# Fitting a minibinder to a DUF4442 protein

A valine sits near the start of the target's first helix, its branched, oily side chain flanked by small alanines and a glutamine. The target is a DUF4442 domain-containing protein from a Deltaproteobacteria bacterium, and its partner here is a 77-residue minibinder.

Target sequence: MSLAVIDQALRGVPYVASLGIRVEEARAGHVVLRIPYGKTVTNHAGAISTGAIFSVGEMAAAVVLATHPVLGKLVSLQKSARVKYFVPATKDVTAHASVTSEMVRGVEGGIGTGTAQVEVPVKVLDGHGTDVAELLCTFTFRAR

Starting binder: SYEDEVRDYIRREASGSERIQEFLDSSIFRSAFDGDPEAVDDAADAAEALFAASGVSEDILKKFLSLLAKAHFPGLQ

Here is the predicted structure of the unmutated complex.
Amino acid sequence: MSLAVIDQALRGVPYVASLGIRVEEARAGHVVLRIPYGKTVTNHAGAISTGAIFSVGEMAAAVVLATHPVLGKLVSLQKSARVKYFVPATKDVTAHASVTSEMVRGVEGGIGTGTAQVEVPVKVLDGHGTDVAELLCTFTFRAR
Amino acid sequence: SYEDEVRDYIRREASGSERIQEFLDSSIFRSAFDGDPEAVDDAADAAEALFAASGVSEDILKKFLSLLAKAHFPGLQ
Repeated sequence: MSLAVIDQALRGVPYVASLGIRVEEARAGHVVLRIPYGKTVTNHAGAISTGAIFSVGEMAAAVVLATHPVLGKLVSLQKSARVKYFVPATKDVTAHASVTSEMVRGVEGGIGTGTAQVEVPVKVLDGHGTDVAELLCTFTFRAR
Repeated sequence: SYEDEVRDYIRREASGSERIQEFLDSSIFRSAFDGDPEAVDDAADAAEALFAASGVSEDILKKFLSLLAKAHFPGLQ
């Protein structure tokens, strides 16, 4: 359903496609994106590049907002992101993002004052559920 | 408009299917371009079923889904 549209969106961006990013799960306010482990995304030490991990994390944050029935109707702009890297990734990783009711209330409360923004947390995990990285992506919002 | 461009593209690529031409004039199709994620899903679901039933190639369906995605995910552009 929404997964098919999202997957085509990701595959239609050459940079995203070059990383092999695919949608694993998608529903309103929830997304899981995957980077397959492979030579095109790994550094000389055989770990997935921190740039690739950042990219899948950023993308998960942007995509999850677009899937949400309230936030997806708004125009969003990413202003910043913070990332922490915990361990090297030597296998596929997944980026996990969700929209909470607190995030929605924060955006709705700020839309009328020009202060609407949200921080979207993203967890990047390996196949064992180990924390590989964590992002906090900041977006601003305005009406269409 | 972008909606009109998408409609015209699919109309040409699927000109042999009256059911697809009716879909392109439907409220389900039009609503997909108003920024509503649920409307995008409804149009995508309808197109998946209808294009398959009409014998239209999977490549045309994938292109349609990509064009819908561009309308809804401008930040990915």

Every structure and change in binding below is computed, not measured. Each mutant is built on the best design so far, the current lead, and compared with it. All edits are to the binder.

## Aspartate 41 to serine

Suppose aspartate 41 became serine. What would happen to binding?

Prediction: It would likely improve.

In the binder's fourth helix, Asp41 rests against target Met1 and Ser2 and hydrogen-bonds to the Ser2 backbone. Serine keeps that bond and the Met1 contact, so a small neutral group seems sufficient. Binder Ala69 also gains target Val5, while binder Lys62 slips off target Gln8. Ser41 carries forward.

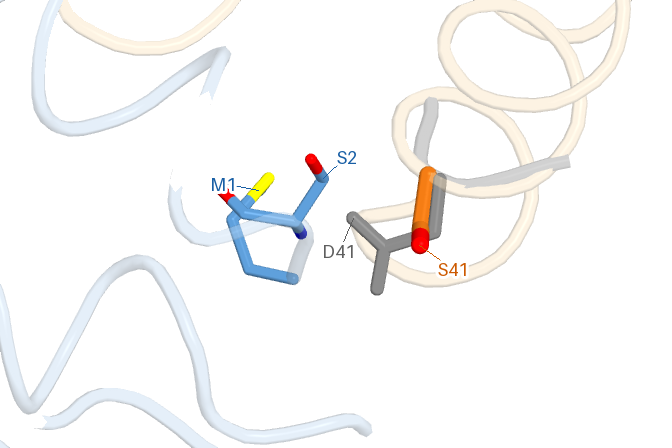
Aspartate 41 to serine beside target Met1 and Ser2, with the old side chain gray, the new one orange and target residues blue. In every panel, a dashed line is a polar contact in that particular model; the discussion ignores those that don't recur across predictions.

## Leucine 65 to glutamine

What does leucine 65 to glutamine do to affinity?

Prediction: It lowers it sharply.

Leu65, in the binder's fifth helix, lies against target Gln8. With glutamine, no reliable bound arrangement emerges. Losing hydrophobic packing may matter in this particular design, but that is a guess. Leucine stays.

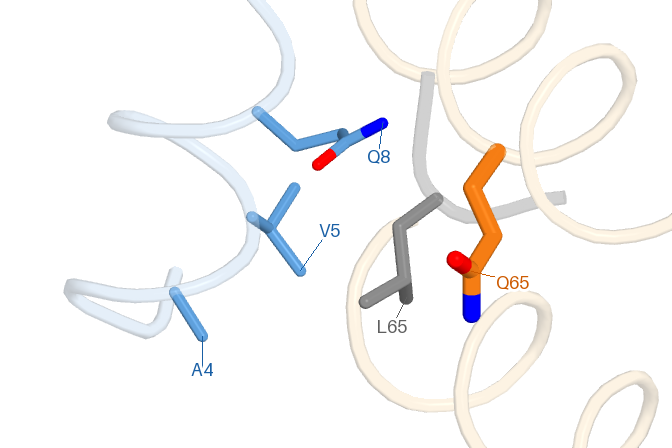
Leucine 65 to glutamine near target Ala4, Val5 and Gln8.

## Alanine 44 to phenylalanine

What is the expected effect of alanine 44 to phenylalanine?

Prediction: Binding should diminish.

Binder Ala44, in the fourth helix, grazes target Ser2 and Val5. The mutant cannot be placed with confidence, perhaps because the ring needs more room than is available. The edit is dropped.

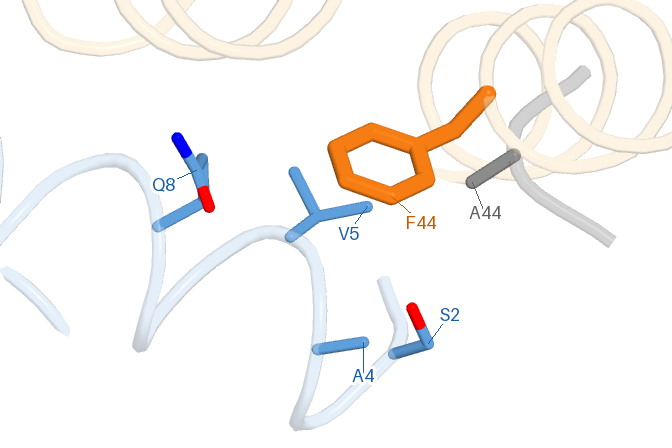
Alanine 44 to phenylalanine near target Ser2, Ala4, Val5 and Gln8.

## Glycine 75 to aspartate

If glycine 75 became aspartate, how would binding respond?

Prediction: It would likely strengthen.

This binder loop glycine has no lasting contact, and aspartate only brushes target Val75 and Ser76. Meanwhile, target Gln8 trades binder Leu65 for Ala69. The contacts give no clear explanation, though replacing glycine could stiffen the loop. Asp75 joins the current lead.

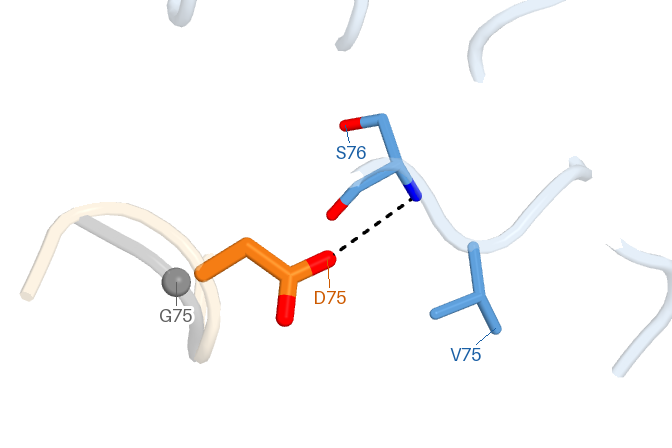
Glycine 75 to aspartate beside target Val75 and Ser76.

## Lysine 62 to arginine

What does lysine 62 to arginine do to affinity?

Prediction: It leaves it about the same.

From the binder's fifth helix, arginine settles against target Gln8, which lysine only skims. The charge is unchanged, and the closer contact apparently adds little. Lysine stays.

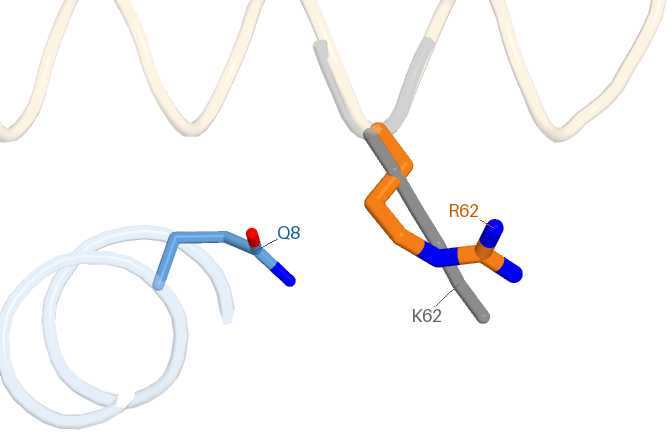
Lysine 62 to arginine beside target Gln8.

## Aspartate 34 to lysine

What should we expect from aspartate 34 to lysine?

Prediction: Essentially no effect on binding.

Both residues make only glancing contact with target Arg144 from this binder loop, probably too little for the charge reversal to matter. The edit is not kept.

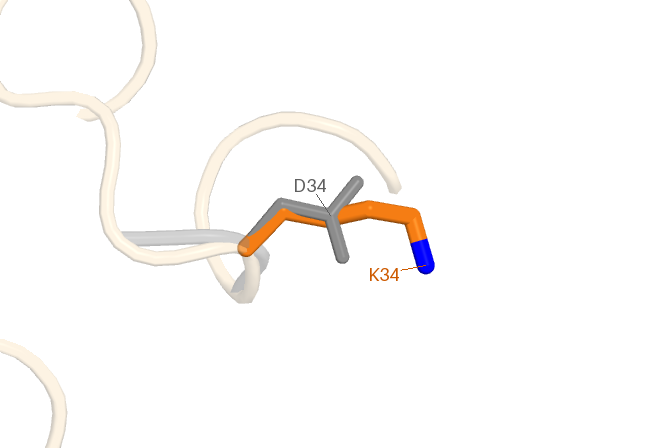
Aspartate 34 to lysine, with no target residue close enough to draw.

## Serine 17 to asparagine

Suppose serine 17 became asparagine. What would happen to binding?

Prediction: Probably little change at all.

Neither residue engages the target steadily from this loop. Binder Leu76 picks up target Val13, without evident benefit. Serine stays.

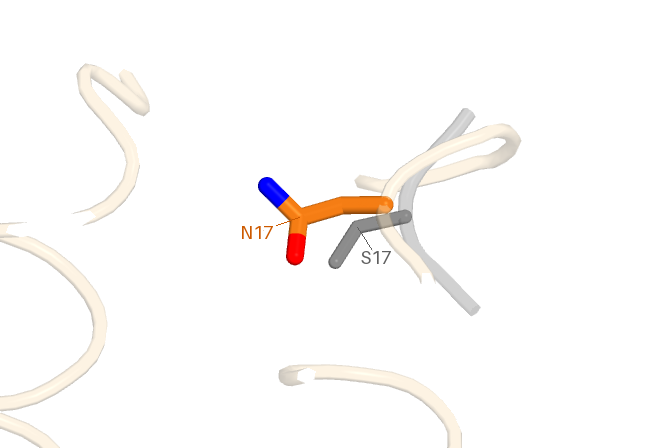
Serine 17 to asparagine, with no target residue close enough to draw.

## Glutamate 48 to aspartate, leucine 65 to arginine, phenylalanine 73 to methionine

What do these three edits do to affinity?

Prediction: They lower it greatly.

Binder Glu48 and Leu65 lightly touch the start of the target chain, while binder Phe73 reaches from its loop to target Met1, Ala9 and Ala66. The mutant has no dependable placement. Losing the ring is a plausible cause, but the edits cannot be separated, and none is kept.

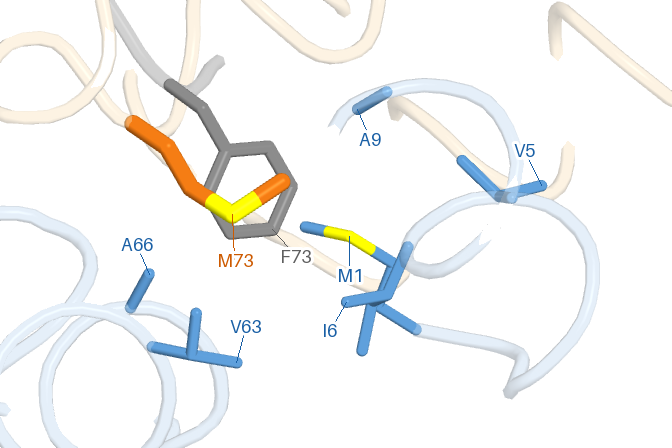
Phenylalanine 73 to methionine among target Met1, Val5, Ile6, Ala9, Val63 and Ala66.

## Leucine 65 to glutamine, with Asp75 present

What is the expected effect of leucine 65 to glutamine on the current lead?

Prediction: Binding should be enhanced.

Leucine now only grazes target Ala4, Val5 and Gln8. Glutamine fits against Ala4, and binder Leu68 gains target Val5. The earlier attempt lacked only binder Asp75, whose arrival loosened Leu65 from target Gln8 and may have made the leucine dispensable. An edit's predicted value can depend on its background. Gln65 carries forward.

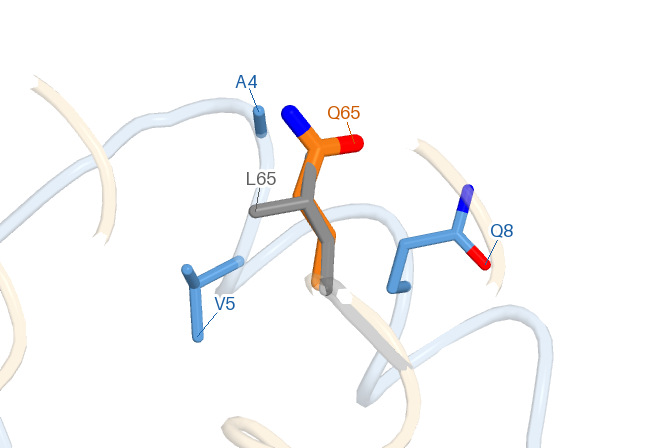
Leucine 65 to glutamine near target Ala4, Val5 and Gln8.

## Glycine 35 to aspartate, valine 40 to leucine, histidine 72 to methionine

Suppose all three were introduced. What would happen to binding?

Prediction: It would likely improve.

Where the binder's loop glycine made only faint contacts, Asp35 forms a salt bridge with target Arg144 and a backbone hydrogen bond to target Lys73. Neighboring binder Asp36 now pairs with Lys73's positive charge.

In the fourth helix, Val40 touched target Met1, whereas Leu40 meets target Val5. In the fifth, Met72 lies against target Thr67, giving up histidine's Met1 contact and its hydrogen bond to the target's Ala66 backbone. Binder Gln65 also gains target Val5, and binder Phe73 gains target Ile6. Charge pairing and hydrophobic packing could both contribute, so no single edit gets the credit. All three carry forward.

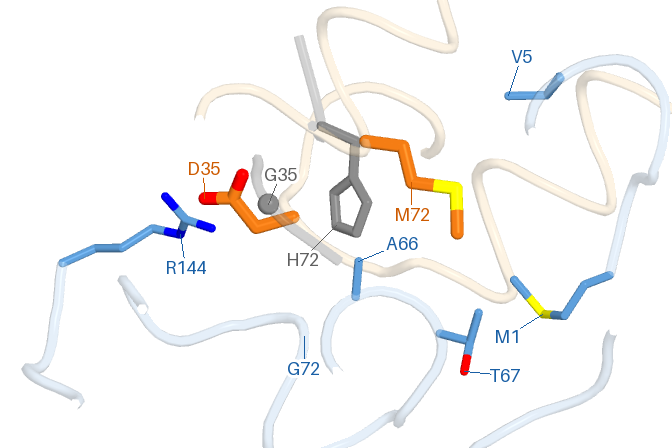
Histidine 72 to methionine and glycine 35 to aspartate near target Met1, Val5, Ala66, Thr67, Gly72 and Arg144.

## Aspartate 35 to tyrosine, aspartate 45 to asparagine, alanine 69 to valine

What does this combination do to affinity?

Prediction: It lowers it steeply.

Tyrosine cannot make Asp35's salt bridge, and valine enlarges binder Ala69, which nestles against target Val5, Gln8 and Ala9. Binder Asp45 merely skims target Ser2. With no trustworthy complex, the cause is unresolved. The current lead stands.

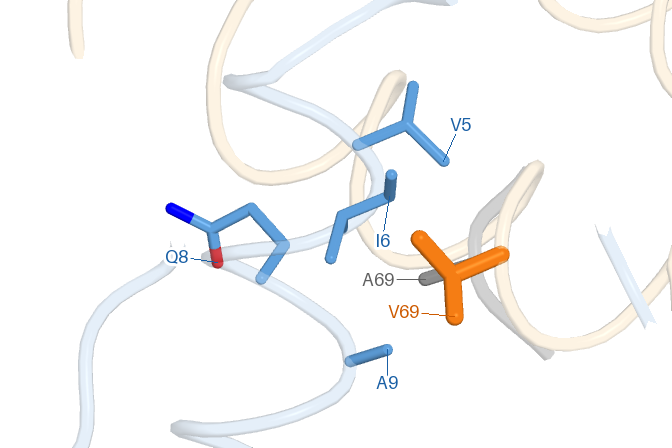
Alanine 69 to valine, laid onto the earlier design's pose, near target Val5, Ile6, Gln8 and Ala9.

## Alanine 69 to threonine

What should we expect from alanine 69 to threonine alone?

Prediction: Greatly diminished binding.

Alanine's methyl group, on the binder's fifth helix, fits against target Val5, Gln8 and Ala9. Threonine yields no convincing complex. Like valine, it branches close to the backbone, suggesting that this spot is too tight for either. Alanine stays.

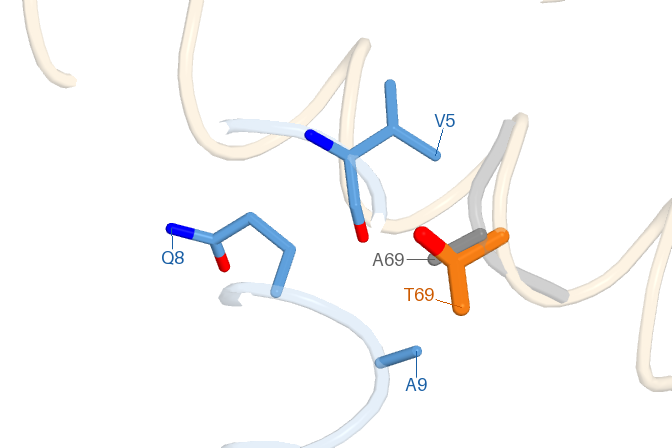
Alanine 69 to threonine, laid onto the earlier design's pose, near target Val5, Gln8 and Ala9.

## Aspartate 35 to glutamate, alanine 44 to glutamine, leucine 68 to isoleucine

How would binding respond to these edits together?

Prediction: It would probably weaken drastically.

Glutamate keeps the charge facing target Arg144 but lengthens its reach. Glutamine adds bulk near target Ser2 and Val5, and isoleucine reshapes binder Leu68's contact with Val5. Any could disturb the fit, and the mutant's placement is uncertain. None is kept.

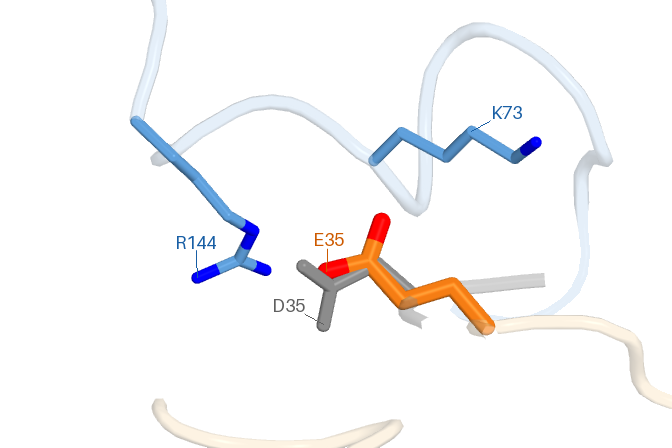
Aspartate 35 to glutamate near target Lys73 and Arg144.

## Serine 66 to glutamine

What does serine 66 to glutamine do to affinity?

Prediction: It leaves it roughly unchanged.

From the binder's fifth helix, serine just reaches target Gln8, while glutamine leans on it and adds a hydrogen bond. That bond may simply replace one to water. Serine stays.

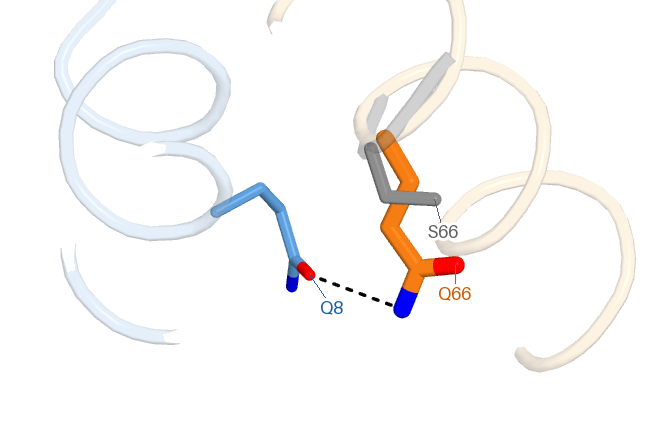
Serine 66 to glutamine beside target Gln8.

## Leucine 40 to asparagine

What is the expected effect of leucine 40 to asparagine?

Prediction: Binding should fall a long way.

Polar asparagine abandons leucine's contact with target Val5, and the salt bridges from binder Asp35 and Asp36 both disappear. Binder Met72 and Phe73 gain Val5, and binder Ser41 bonds to the target's Met1 backbone, apparently without compensating. Hydrophobic packing here may help hold the acidic loop in position. Leucine stays.

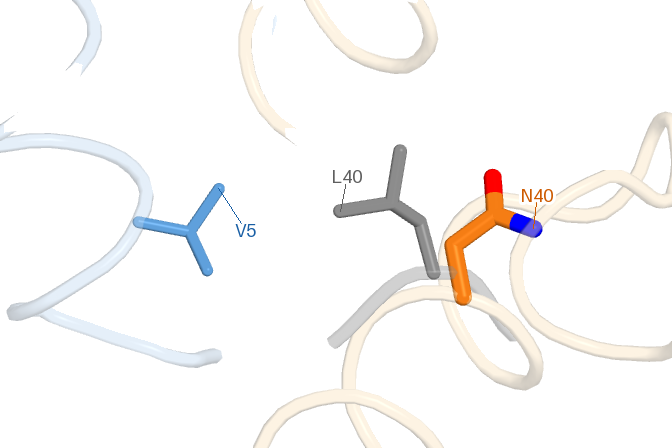
Leucine 40 to asparagine beside target Val5.

## Aspartate 35 to tryptophan, serine 66 to tyrosine, leucine 76 to methionine

Suppose this trio were introduced. What would happen to binding?

Prediction: It would probably weaken severely.

Large rings replace the acid facing target Arg144 and the serine beside target Gln8. Methionine alters binder Leu76, a loop residue seated against target Ala9, Val13 and Met59. No reliable arrangement emerges to separate these effects, and the mutant is set aside.

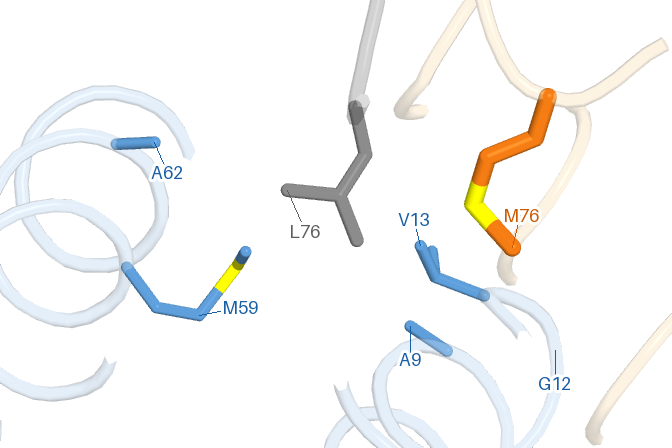
Leucine 76 to methionine, laid onto the earlier design's pose, near target Ala9, Gly12, Val13, Met59 and Ala62.

## Aspartate 35 to glutamine, leucine 40 to methionine, glutamine 65 to arginine

What do these edits do to affinity?

Prediction: They lower it substantially.

Glutamine removes the charge that pairs with target Arg144, while the other edits change two binder side chains resting on target Val5. The complex is too uncertain to show which matters. The current lead stands.

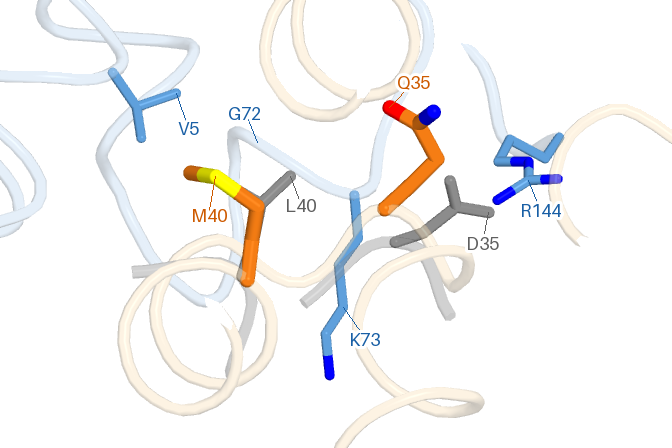
Aspartate 35 to glutamine and leucine 40 to methionine near target Val5, Gly72, Lys73 and Arg144.

## Lysine 62 to aspartate, leucine 68 to lysine, aspartate 75 to asparagine

What should we expect from this set?

Prediction: Much weaker binding.

Binder Lys62 and Asp75 touch the target only lightly, near its Gln8 and its Val75 and Ser76, respectively. Binder Leu68 sits against target Val5, an unpromising neighbor for lysine's charge. That suspicion is unconfirmed, since three edits come together and no credible complex results. None is kept.

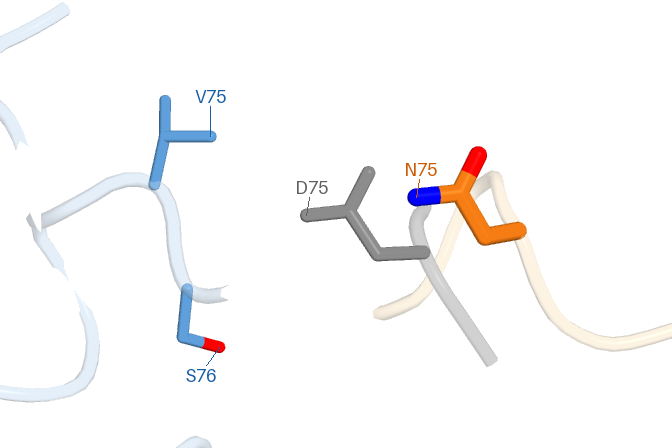
Aspartate 75 to asparagine, laid onto the earlier design's pose, near target Val75 and Ser76.

## What this target wants

The best design carries Asp35, Leu40, Ser41, Gln65, Met72 and Asp75. It is predicted to bind far better than the starting binder, with a confidently modelled interface.

Final binder: SYEDEVRDYIRREASGSERIQEFLDSSIFRSAFDDDPEALSDAADAAEALFAASGVSEDILKKFQSLLAKAMFPDLQ

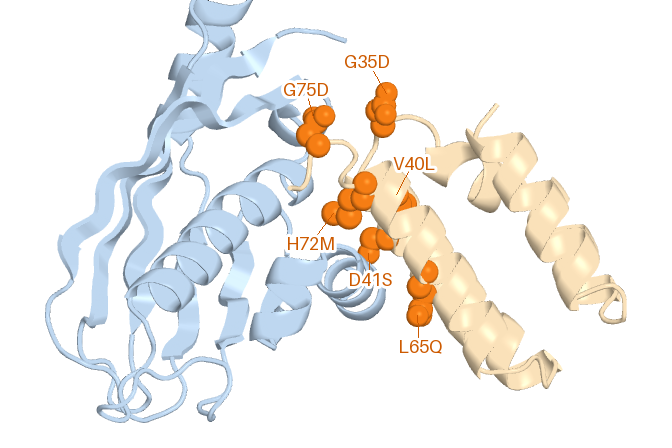
The final complex, with the target pale blue, the binder pale orange and side chains that differ from the start as orange spheres.

The predictions favor close packing around target Val5, supplied by binder Leu40, Gln65, Leu68 and a small Ala69. Hydrophobic binder residues extend that surface: Met72 meets target Thr67, Phe73 covers target Ile6, Ala9, Val63 and Ala66, and Leu76 reaches target Ala9, Val13 and Met59.

They also favor a design with binder aspartates at 35 and 36 facing target Arg144 and Lys73, although neither is tested alone. Serine suits binder position 41, next to the target's Ser2 backbone, and Gln65 helps with binder Asp75 present but hurts without it.

Extra contact with target Gln8 from binder positions 62 or 66 brings little predicted gain. The changes the predictions most directly discourage in the binder are a polar replacement for Leu40, a bulky ring at 44 and a branched side chain at 69.